# Mutating a nanobody against EthR

The target was the HTH-type transcriptional regulator EthR from Nocardiaceae.

Target sequence: MESAVRDGVDAGRSDKGELRRESILRALENLLETTTLHELNVRDISKAAGVTRSAFYFYFDNKAAAVSELSKAVDEEVAAASAIYSGGTDDPARQVGQMIGAVRDTWMRHPHLFRAMRDARSSDPGVDDLWNRGLEGFVEPVAAVIDSERESGRAPVGADSRMLALVLLESIARMGDRYWIGDQKAADVAAATQALCAVWMGSIYGRV

Starting nanobody, numbered sequentially along the chain: EVQLVESGGGLVQAGGSLRLSCVASGIDIGDDIMAWYRQPPGNERDWVATILRSVKLYADSVKGRFTVSRDNAKNTLYLQMNSLEPEDTATYYCWDAFHGIWGQGTLVTVSS

The two are predicted to dock like this:
């Protein structure tokens, strides 16, 4: 939850507007615990938040846009986790494992939200474009590590490092949406995690 | 000149505590992803903790004992290290992901 001290300005309408916007997002998050995004309509969300449908539409174009906004804090968790490998390493297998484990744990802390985010991307091209641009933001840092590992001799020359980084990042996101959003057996969660680690190590370093 | 400077390292007995600081100059750390790494003597550098705004992530080996924080007014990143163990002996480095820069490191030695 964002702090209400952001601007320090006591424009009561501005503060009340921010509280109303946050109320809508909290109501949406609570509803997603028991109801899929497809099953919710704006009336349900507005009623739960104690606002009119007109007030909802003042802040959000549609329910998918509201999910996208709700997801920003979770996106920060993913960004922080993804950066673990980007710091570079003398022990790449351990650091890849730490990164993938942290990303998995983020998915598993927010399963209903990640499911809703997946559904929002499927139904709204603007949300999908935002997601893709966000993912692309990690390509250059990961590619830079791959290039450094090739220059040092720890990794062999191989596929274009930017395209390899994109494929690897997409693989985490895709497996997360499939195996880390609840209802999966612990063995399947672990198997997906292990497979991702193996793909990262095999594709970058040429060994398992 | 753009740099990160760590301080607060030293010799401490097992079970003790230290607080490391990383002061940035020439850049504003703002809301950058910042991290602590450590390199034990004769070993490889290892990830310790990462912070982005209120998000804090920790390596399993330090969870519950270490706390990362920042003070943007002082342009400073911190690592509070409690319940220190001899295995925590290392040179500790701070890293700014956005600017791609590392500090010079501060040595922490934990004696038994």
């Amino acid at each position: 939850m964002e702090s209400a001290v952001r601007d320090g300005v006591d424009a009561g309408r501005s503060d009340k507007g921010e509280l109303r916007r946050e109320s809508i997002l909290r109501a949406l998050e609570n509803l997603l615990e028991t109801t899929t995004l497809h099953e919710l309509n704006v009336r349900d969300i507005s009623k739960a938040a104690g606002v009119t449908r007109s007030a909802f539409y003042f802040y959000f174009d549609n329910k998918a846009a509201a999910v996208s906004e709700l997801s920003k804090a979770v996106d920060e968790e993913v960004a922080a986790a993804s950066a673990i490998y980007s710091g570079g390493t003398d022990d790449p297998a351990r650091q890849v494992g730490q990164m993938i484990g942290a990303v998995r744990d983020t998915w598993m802390r927010h399963p209903h939200l990640f499911r809703a985010m997946r559904d929002a991307r499927s139904s709204d091209p603007g949300v999908d474009d935002l997601w893709n641009r966000g993912l692309e933001g990690f390509v250059e840092p990961v590619a830079a590590v791959i290039d450094s590992e090739r220059e040092s001799g720890r990794a062999p020359v191989g596929a274009d490092s930017r395209m390899l980084a994109l494929v690897l990042l997409e693989s985490i996101a895709r497996m997360g949406d499939r195996y880390w959003i609840g209802d999966q057996k612990a063995a399947d969660v672990a198997a997906a995690t292990q497979a991702l680690c193996a793909v990262w190590m095999g594709s970058i370093y040429g060994r398992v | 000149e753009v740099q990160l400077v760590e301080s607060g390292g030293g010799l401490v007995q097992a079970g003790g505590s230290l607080r490391l600081s990383c002061v940035a100059s020439g850049i504003d750390i703002g809301d950058d992803i910042m991290a602590w790494y450590r390199q034990p003597p004769g070993n490889e550098r290892d990830w310790v903790a990462t912070i982005l705004r209120s998000v804090k992530l920790y390596a399993d080996s330090v969870k519950g004992r270490f706390t990362v924080s920042r003070d943007n007014a002082k342009n400073t990143l911190y690592l509070q290290m409690n319940s220190l163990e001899p295995e925590d002996t290392a040179t500790y480095y701070c890293w700014d992901a956005f600017h791609g820069i590392w500090g010079q490191g501060t040595l922490v030695t934990v004696s038994s």

All structures and outcomes here were computed, and none has been confirmed by experiment.

## Trial 1: Arg53→Ser + Ser54→Lys + Gly100→Gln

In the nanobody's CDR2, Arg53 formed a salt bridge with EthR's Glu76. Its neighbor Ser54 and Gly100 in CDR3 had no consistent target contacts.

The variant's predicted binding fell far below that of the baseline, here the starting design. It could not be placed reliably on EthR. Losing the charge pair may have contributed, but the three mutations cannot be separated.

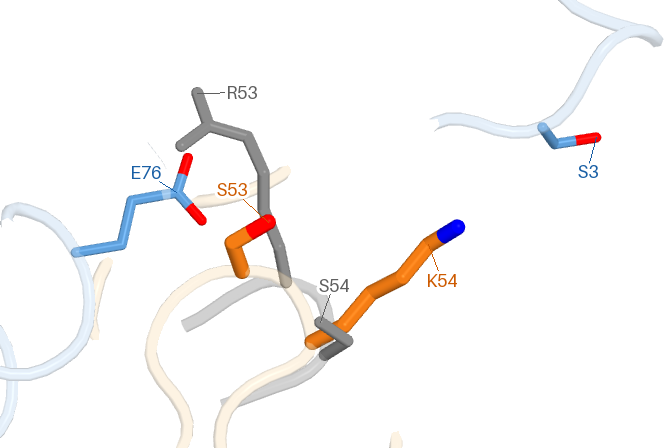
Arg53→Ser + Ser54→Lys overlaid on the baseline pose near target Ser3 and Glu76, with old side chains gray, new ones orange and target residues blue. In every panel, a dashed line is a polar contact in that particular model; only those that persist from model to model count as bonds in the text.

## Trial 2: Arg53→Lys + Leu57→Phe + Ala59→Leu

These CDR2 mutations replaced the partner of target Glu76, a leucine resting on target Ala80 and Ala81, and an alanine that grazed target Gln98.

The modelled interaction lost a great deal of strength, and its geometry was uncertain. Lysine kept the positive charge, so crowding by the larger side chains at 57 and 59 was a plausible cause.

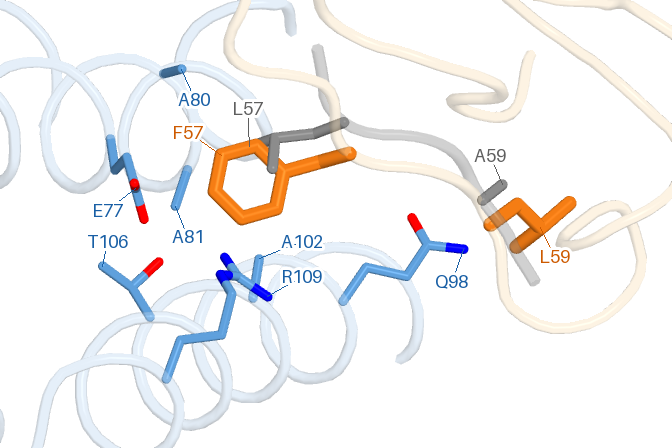
Leu57→Phe + Ala59→Leu with target residues including Ala80, Ala81 and Gln98.

## Trial 3: Asp28→Thr + Arg53→Ser + Lys56→Ile

Neither Asp28 in CDR1 nor Lys56 in CDR2 touched EthR consistently, whereas Arg53 paired with target Glu76.

This variant was expected to lose affinity, and no dependable complex emerged. As in trial 1, serine could not replace the salt bridge, though the accompanying mutations again prevented a clean attribution.

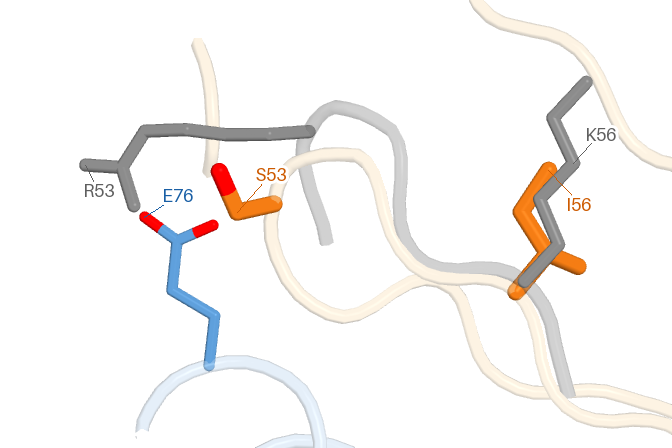
Arg53→Ser + Lys56→Ile overlaid on the baseline pose, with target Glu76.

## Trial 4: Val55→Tyr

Val55 in CDR2 lay against EthR's Glu76 and Glu77.

The variant probably bound worse, going by the prediction, and its position on EthR was unclear. This single mutation suggested that a large ring fitted poorly where compact valine had met the helix.

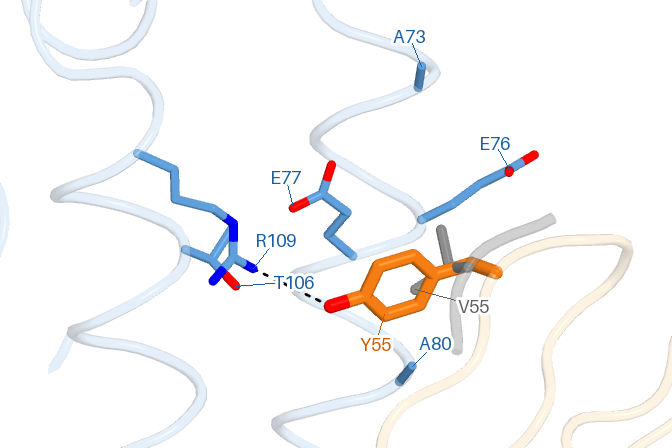
Val55→Tyr with target residues including Glu76, Glu77, Ala80 and Arg109.

## Trial 5: Thr50→Trp + Leu52→Met + Arg53→Glu

Within CDR2, Thr50 touched target Ala80, while Leu52 and Arg53 both met target Glu76.

Computed binding underperformed the baseline by a wide margin, with no trustworthy placement. Glu53 could have been repelled by EthR's Glu76, and tryptophan may have been too bulky for threonine's space.

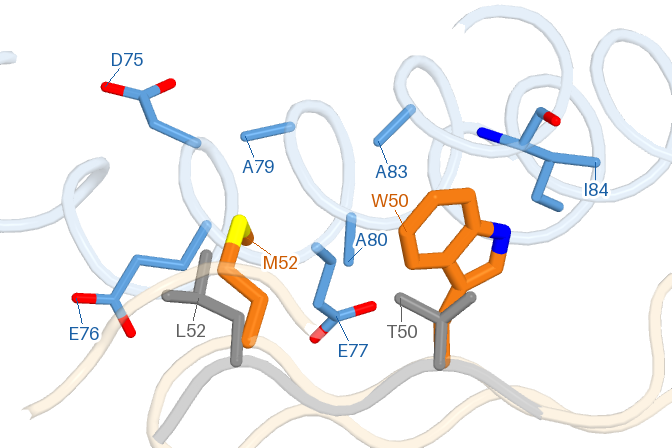
Thr50→Trp + Leu52→Met overlaid on the baseline pose, with target residues including Glu76, Ala79 and Ala80.

## Trial 6: Trp95→Asn

Trp95, at the base of CDR3, leaned on EthR's Ser86 and Gly87.

The predicted interaction kept roughly the baseline's strength, and the mutation was not adopted. Asn95 made no lasting target contact, so the ring apparently contributed little. A residue can sit in an interface without doing much to hold it together.

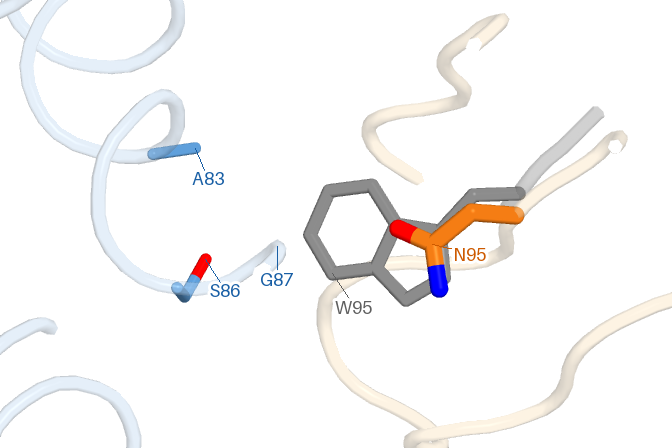
Trp95→Asn with target Ala83, Ser86 and Gly87.

## Trial 7: Gly100→Lys

Gly100 in CDR3 had no regular contact with EthR.

The variant was predicted to gain affinity and became the baseline. Lys100 had no regular target contact either, so the contacts did not explain the gain. Replacing glycine might have restrained the loop, or the positive charge might have suited this acidic surface from a distance.

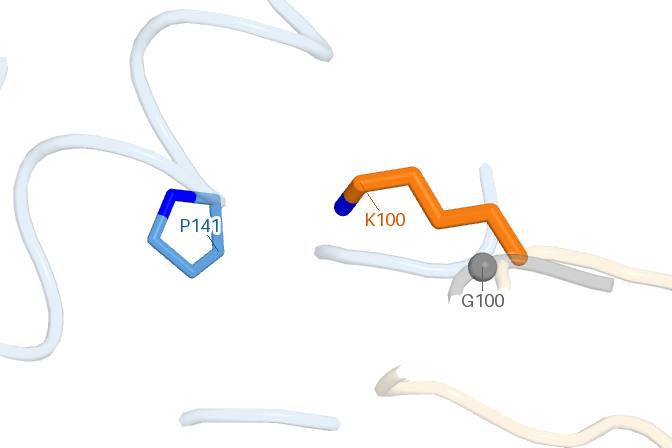
Gly100→Lys with target Pro141.

## Trial 8: Ile33→Trp + Lys100→Trp

Ile33 in CDR1 rested on target Ala83, while the newly added Lys100 had no settled target partner.

By the prediction, this variant probably bound far worse, and it found no well-defined position. Tryptophan may have crowded the helix at 33, but the benefit of Lys100 was surrendered at the same time.

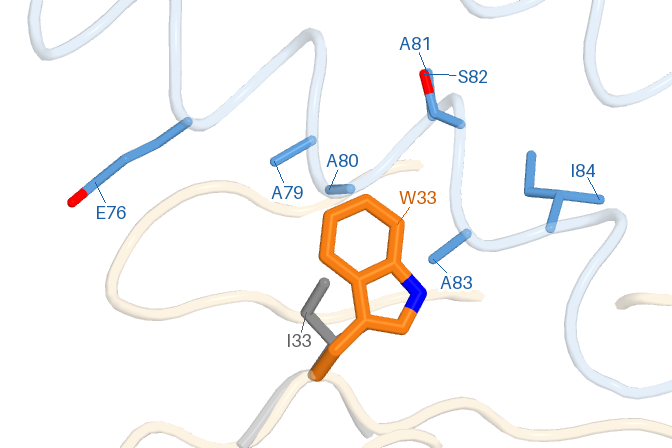
Ile33→Trp overlaid on the baseline pose, with target residues including Ala79, Ala80 and Ala83.

## Trial 9: Leu52→Tyr + Arg53→Lys

Both CDR2 residues faced EthR's Glu76, Leu52 lying against it and Arg53 forming the salt bridge.

The variant's modelled binding outperformed the baseline, and both mutations were carried forward. Tyr52 reached target Ala79 as well as Glu76, while Lys53 touched Glu76 and preserved the salt bridge. A flat ring can cover an alanine methyl and the carbon stem of a glutamate together, which may have helped, although neither mutation was tested alone.

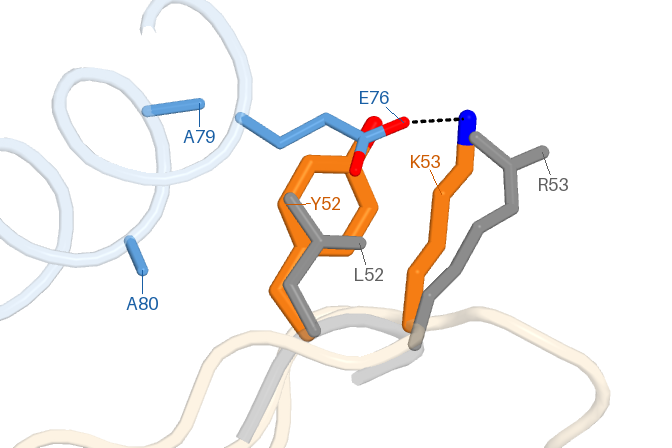
Leu52→Tyr + Arg53→Lys with target Glu76, Ala79 and Ala80.

## Trial 10: Thr50→Ile + Ser54→Glu

In CDR2, Thr50 sat against target Ala80, and Ser54 still lacked a consistent partner.

The computed interaction lost strength against the baseline. Yet Ile50 touched target Ala80, Ala83 and Ile84, and the nanobody's Trp47 gained a hydrogen bond to target Gln98. Glu54 made no stable contact, but it brought negative charge toward an acidic stretch of EthR. That may have outweighed the extra packing, or isoleucine itself may have fitted poorly.

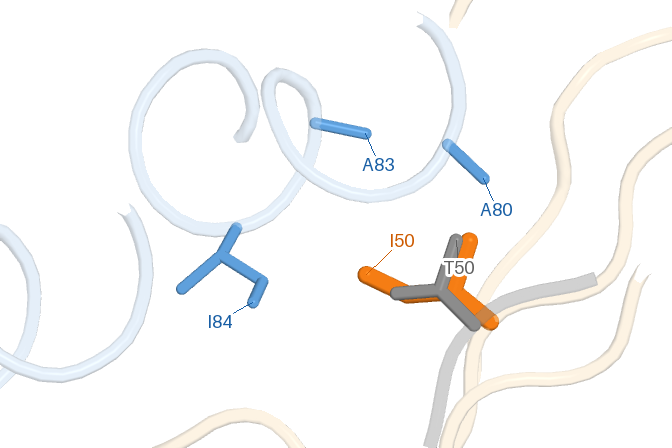
Thr50→Ile with target Ala80, Ala83 and Ile84.

## Trial 11: Val55→Tyr

This mutation returned on the updated baseline, where Val55 still touched target Glu76 and Glu77.

The variant was expected to lose much of its affinity. Tyr55 lay against target Glu77 and Ala80 and hydrogen-bonded to target Arg109, but it gave up Glu76. The new bond apparently could not compensate for a poorer fit, and tyrosine had now lowered predicted binding in two backgrounds.

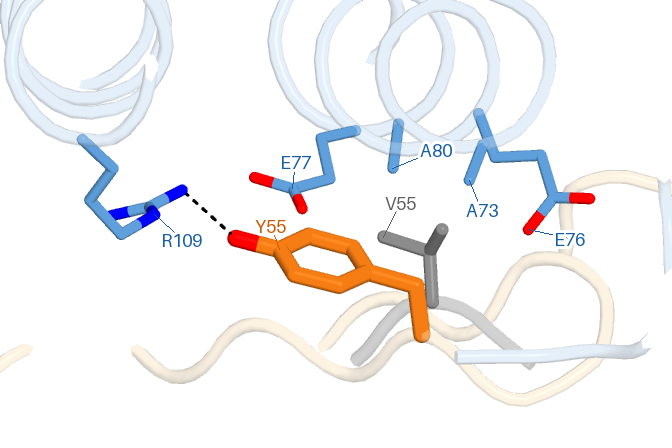
Val55→Tyr with target Ala73, Glu76, Glu77, Ala80 and Arg109.

## Trial 12: Val55→Thr + Ala97→Asn + Phe98→Asp

Val55 contacted EthR's Glu76 and Glu77. In CDR3, Ala97 only brushed target Ser86, and Phe98 had no persistent contact.

The prediction was that this variant probably bound better, so all three mutations entered the baseline. Thr55 kept valine's contacts and added a hydrogen bond to target Glu76, as did the unchanged Ser54. Meanwhile, Lys53 lost its salt bridge and Trp95 lost contact with target Ser86. Asn97 just skimmed target Ala83 and Ser86, and Asp98 found no partner.

Threonine has nearly valine's shape but offers a hydroxyl to the carboxylate. That was an appealing explanation, though the CDR3 mutations may also have contributed.

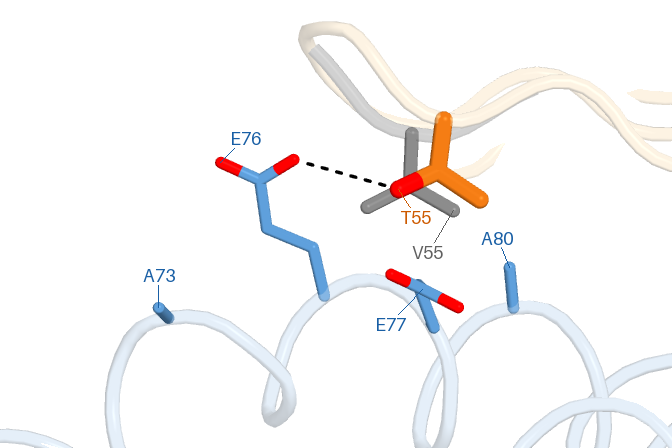
Val55→Thr with target Ala73, Glu76, Glu77 and Ala80.

## Trial 13: Tyr52→His + Ser54→Tyr + Leu57→Ser

In CDR2, Tyr52 covered target Glu76 and Ala79, Ser54 hydrogen-bonded to Glu76 through both backbone and side chain, and Leu57 covered target Ala80 and Ala81.

Predicted binding fell well short of the baseline, and the complex was poorly defined. The mutations probably disturbed both the hydrogen bonding and the nonpolar packing along the helix, in unknown proportions.

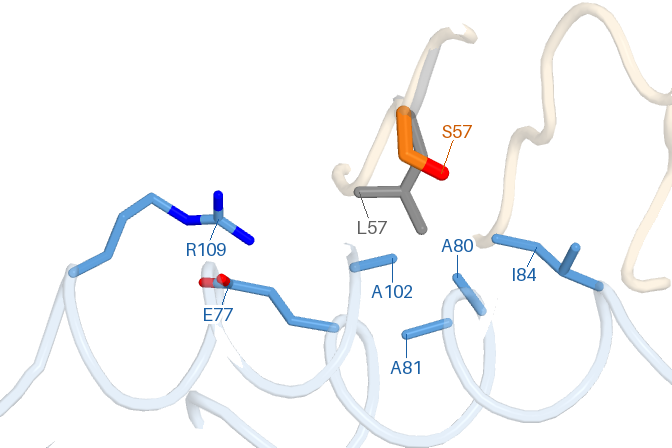
Leu57→Ser overlaid on the baseline pose, with target residues including Ala80, Ala81 and Ile84.

## Trial 14: Tyr52→Val

This time Tyr52, the CDR2 ring over target Glu76 and Ala79, was changed alone.

The modelled interaction became much weaker than the baseline's. Val52 touched target Glu76 and Ala80 but missed Ala79, and the nanobody's Ser54 lost a hydrogen bond to Glu76. Tyrosine therefore seemed both to cover the helix and to support the neighboring loop in a way that short, branched valine could not.

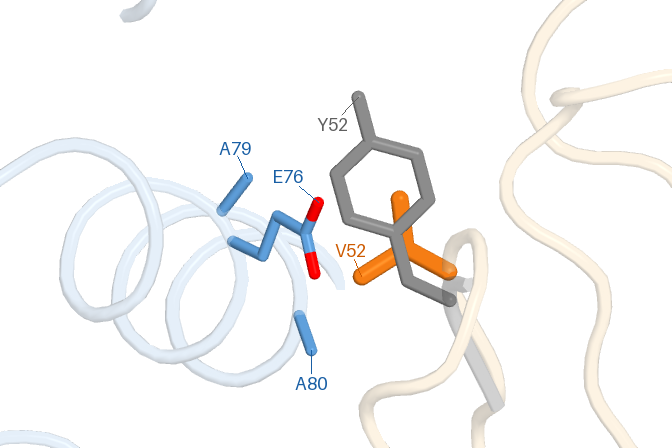
Tyr52→Val with target Glu76, Ala79 and Ala80.

## Trial 15: Ile33→Pro + Tyr52→Asp

Ile33 in CDR1 contacted target Ala79 and Ala83, and Tyr52 contacted target Glu76 and Ala79.

A large loss of affinity was predicted, and no reliable binding arrangement was found. Aspartate removed the ring and likely put a negative charge near EthR's Glu76, while proline may have distorted CDR1. Either could have been responsible.

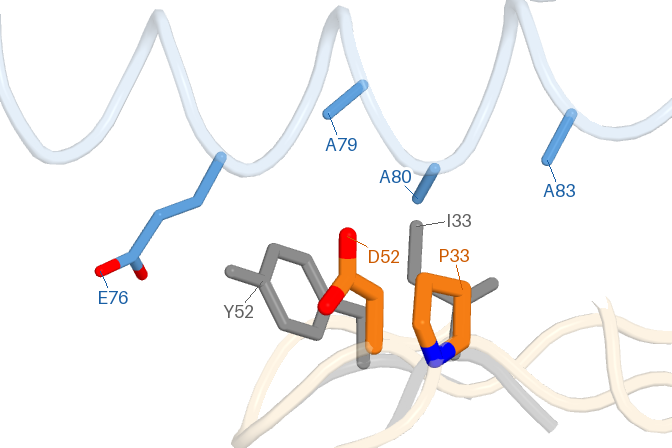
Ile33→Pro + Tyr52→Asp with target Glu76, Ala79, Ala80 and Ala83.

## The resulting design and what EthR wants

The best design came from trial 12 and carried Leu52→Tyr + Arg53→Lys + Val55→Thr + Ala97→Asn + Phe98→Asp + Gly100→Lys. Its predicted binding was far better than the starting nanobody's, and its interface was modelled with confidence.

Final sequence: EVQLVESGGGLVQAGGSLRLSCVASGIDIGDDIMAWYRQPPGNERDWVATIYKSTKLYADSVKGRFTVSRDNAKNTLYLQMNSLEPEDTATYYCWDNDHKIWGQGTLVTVSS

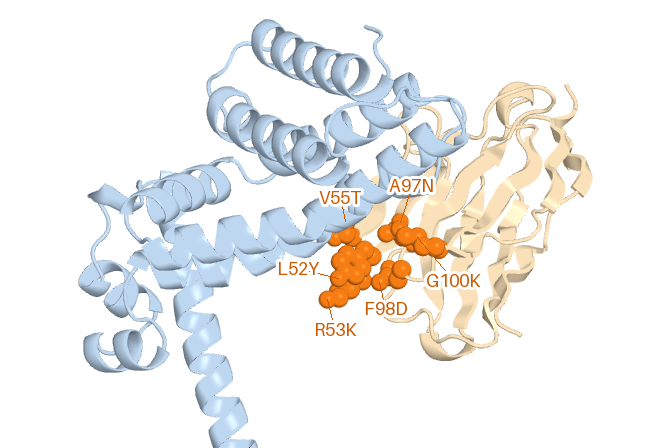
The whole final complex, with EthR pale blue, the nanobody pale orange and the mutated side chains as orange spheres.

The predictions favored a close fit of CDR2 to the EthR helix running from Glu76 to Ile84. Around target Glu76, the preferred nanobody residues were an aromatic Tyr52 and small hydrogen-bond donors, Ser54 and Thr55. Position 53 was positively charged in every baseline, although its salt bridge was absent at the end. Medium-sized Ile33, Thr50 and Leu57 covered the target's alanines at 79, 80, 81 and 83.

The nanobody framework supplied the rest, and these residues were never varied. Tyr37 hydrogen-bonded to the backbone of target Ile84, Trp47 lay against target Ile84 and Gln98, and Asp46 formed a salt bridge with target Arg94 and a hydrogen bond to Gln98. Trp102 touched target Gly87, and Glu44 met target Asp90 and Asp91 despite the like charges. In CDR3, the predictions preferred lysine to glycine at 100 and were indifferent between tryptophan and asparagine at 95.

The clearest things to avoid, on these predictions, were tyrosine at nanobody position 55 and shrinking Tyr52 to valine. With less certainty, since the evidence came from combined mutations, they also disfavored acidic residues at 52 to 54 and bulky rings at 33, 50 and 57.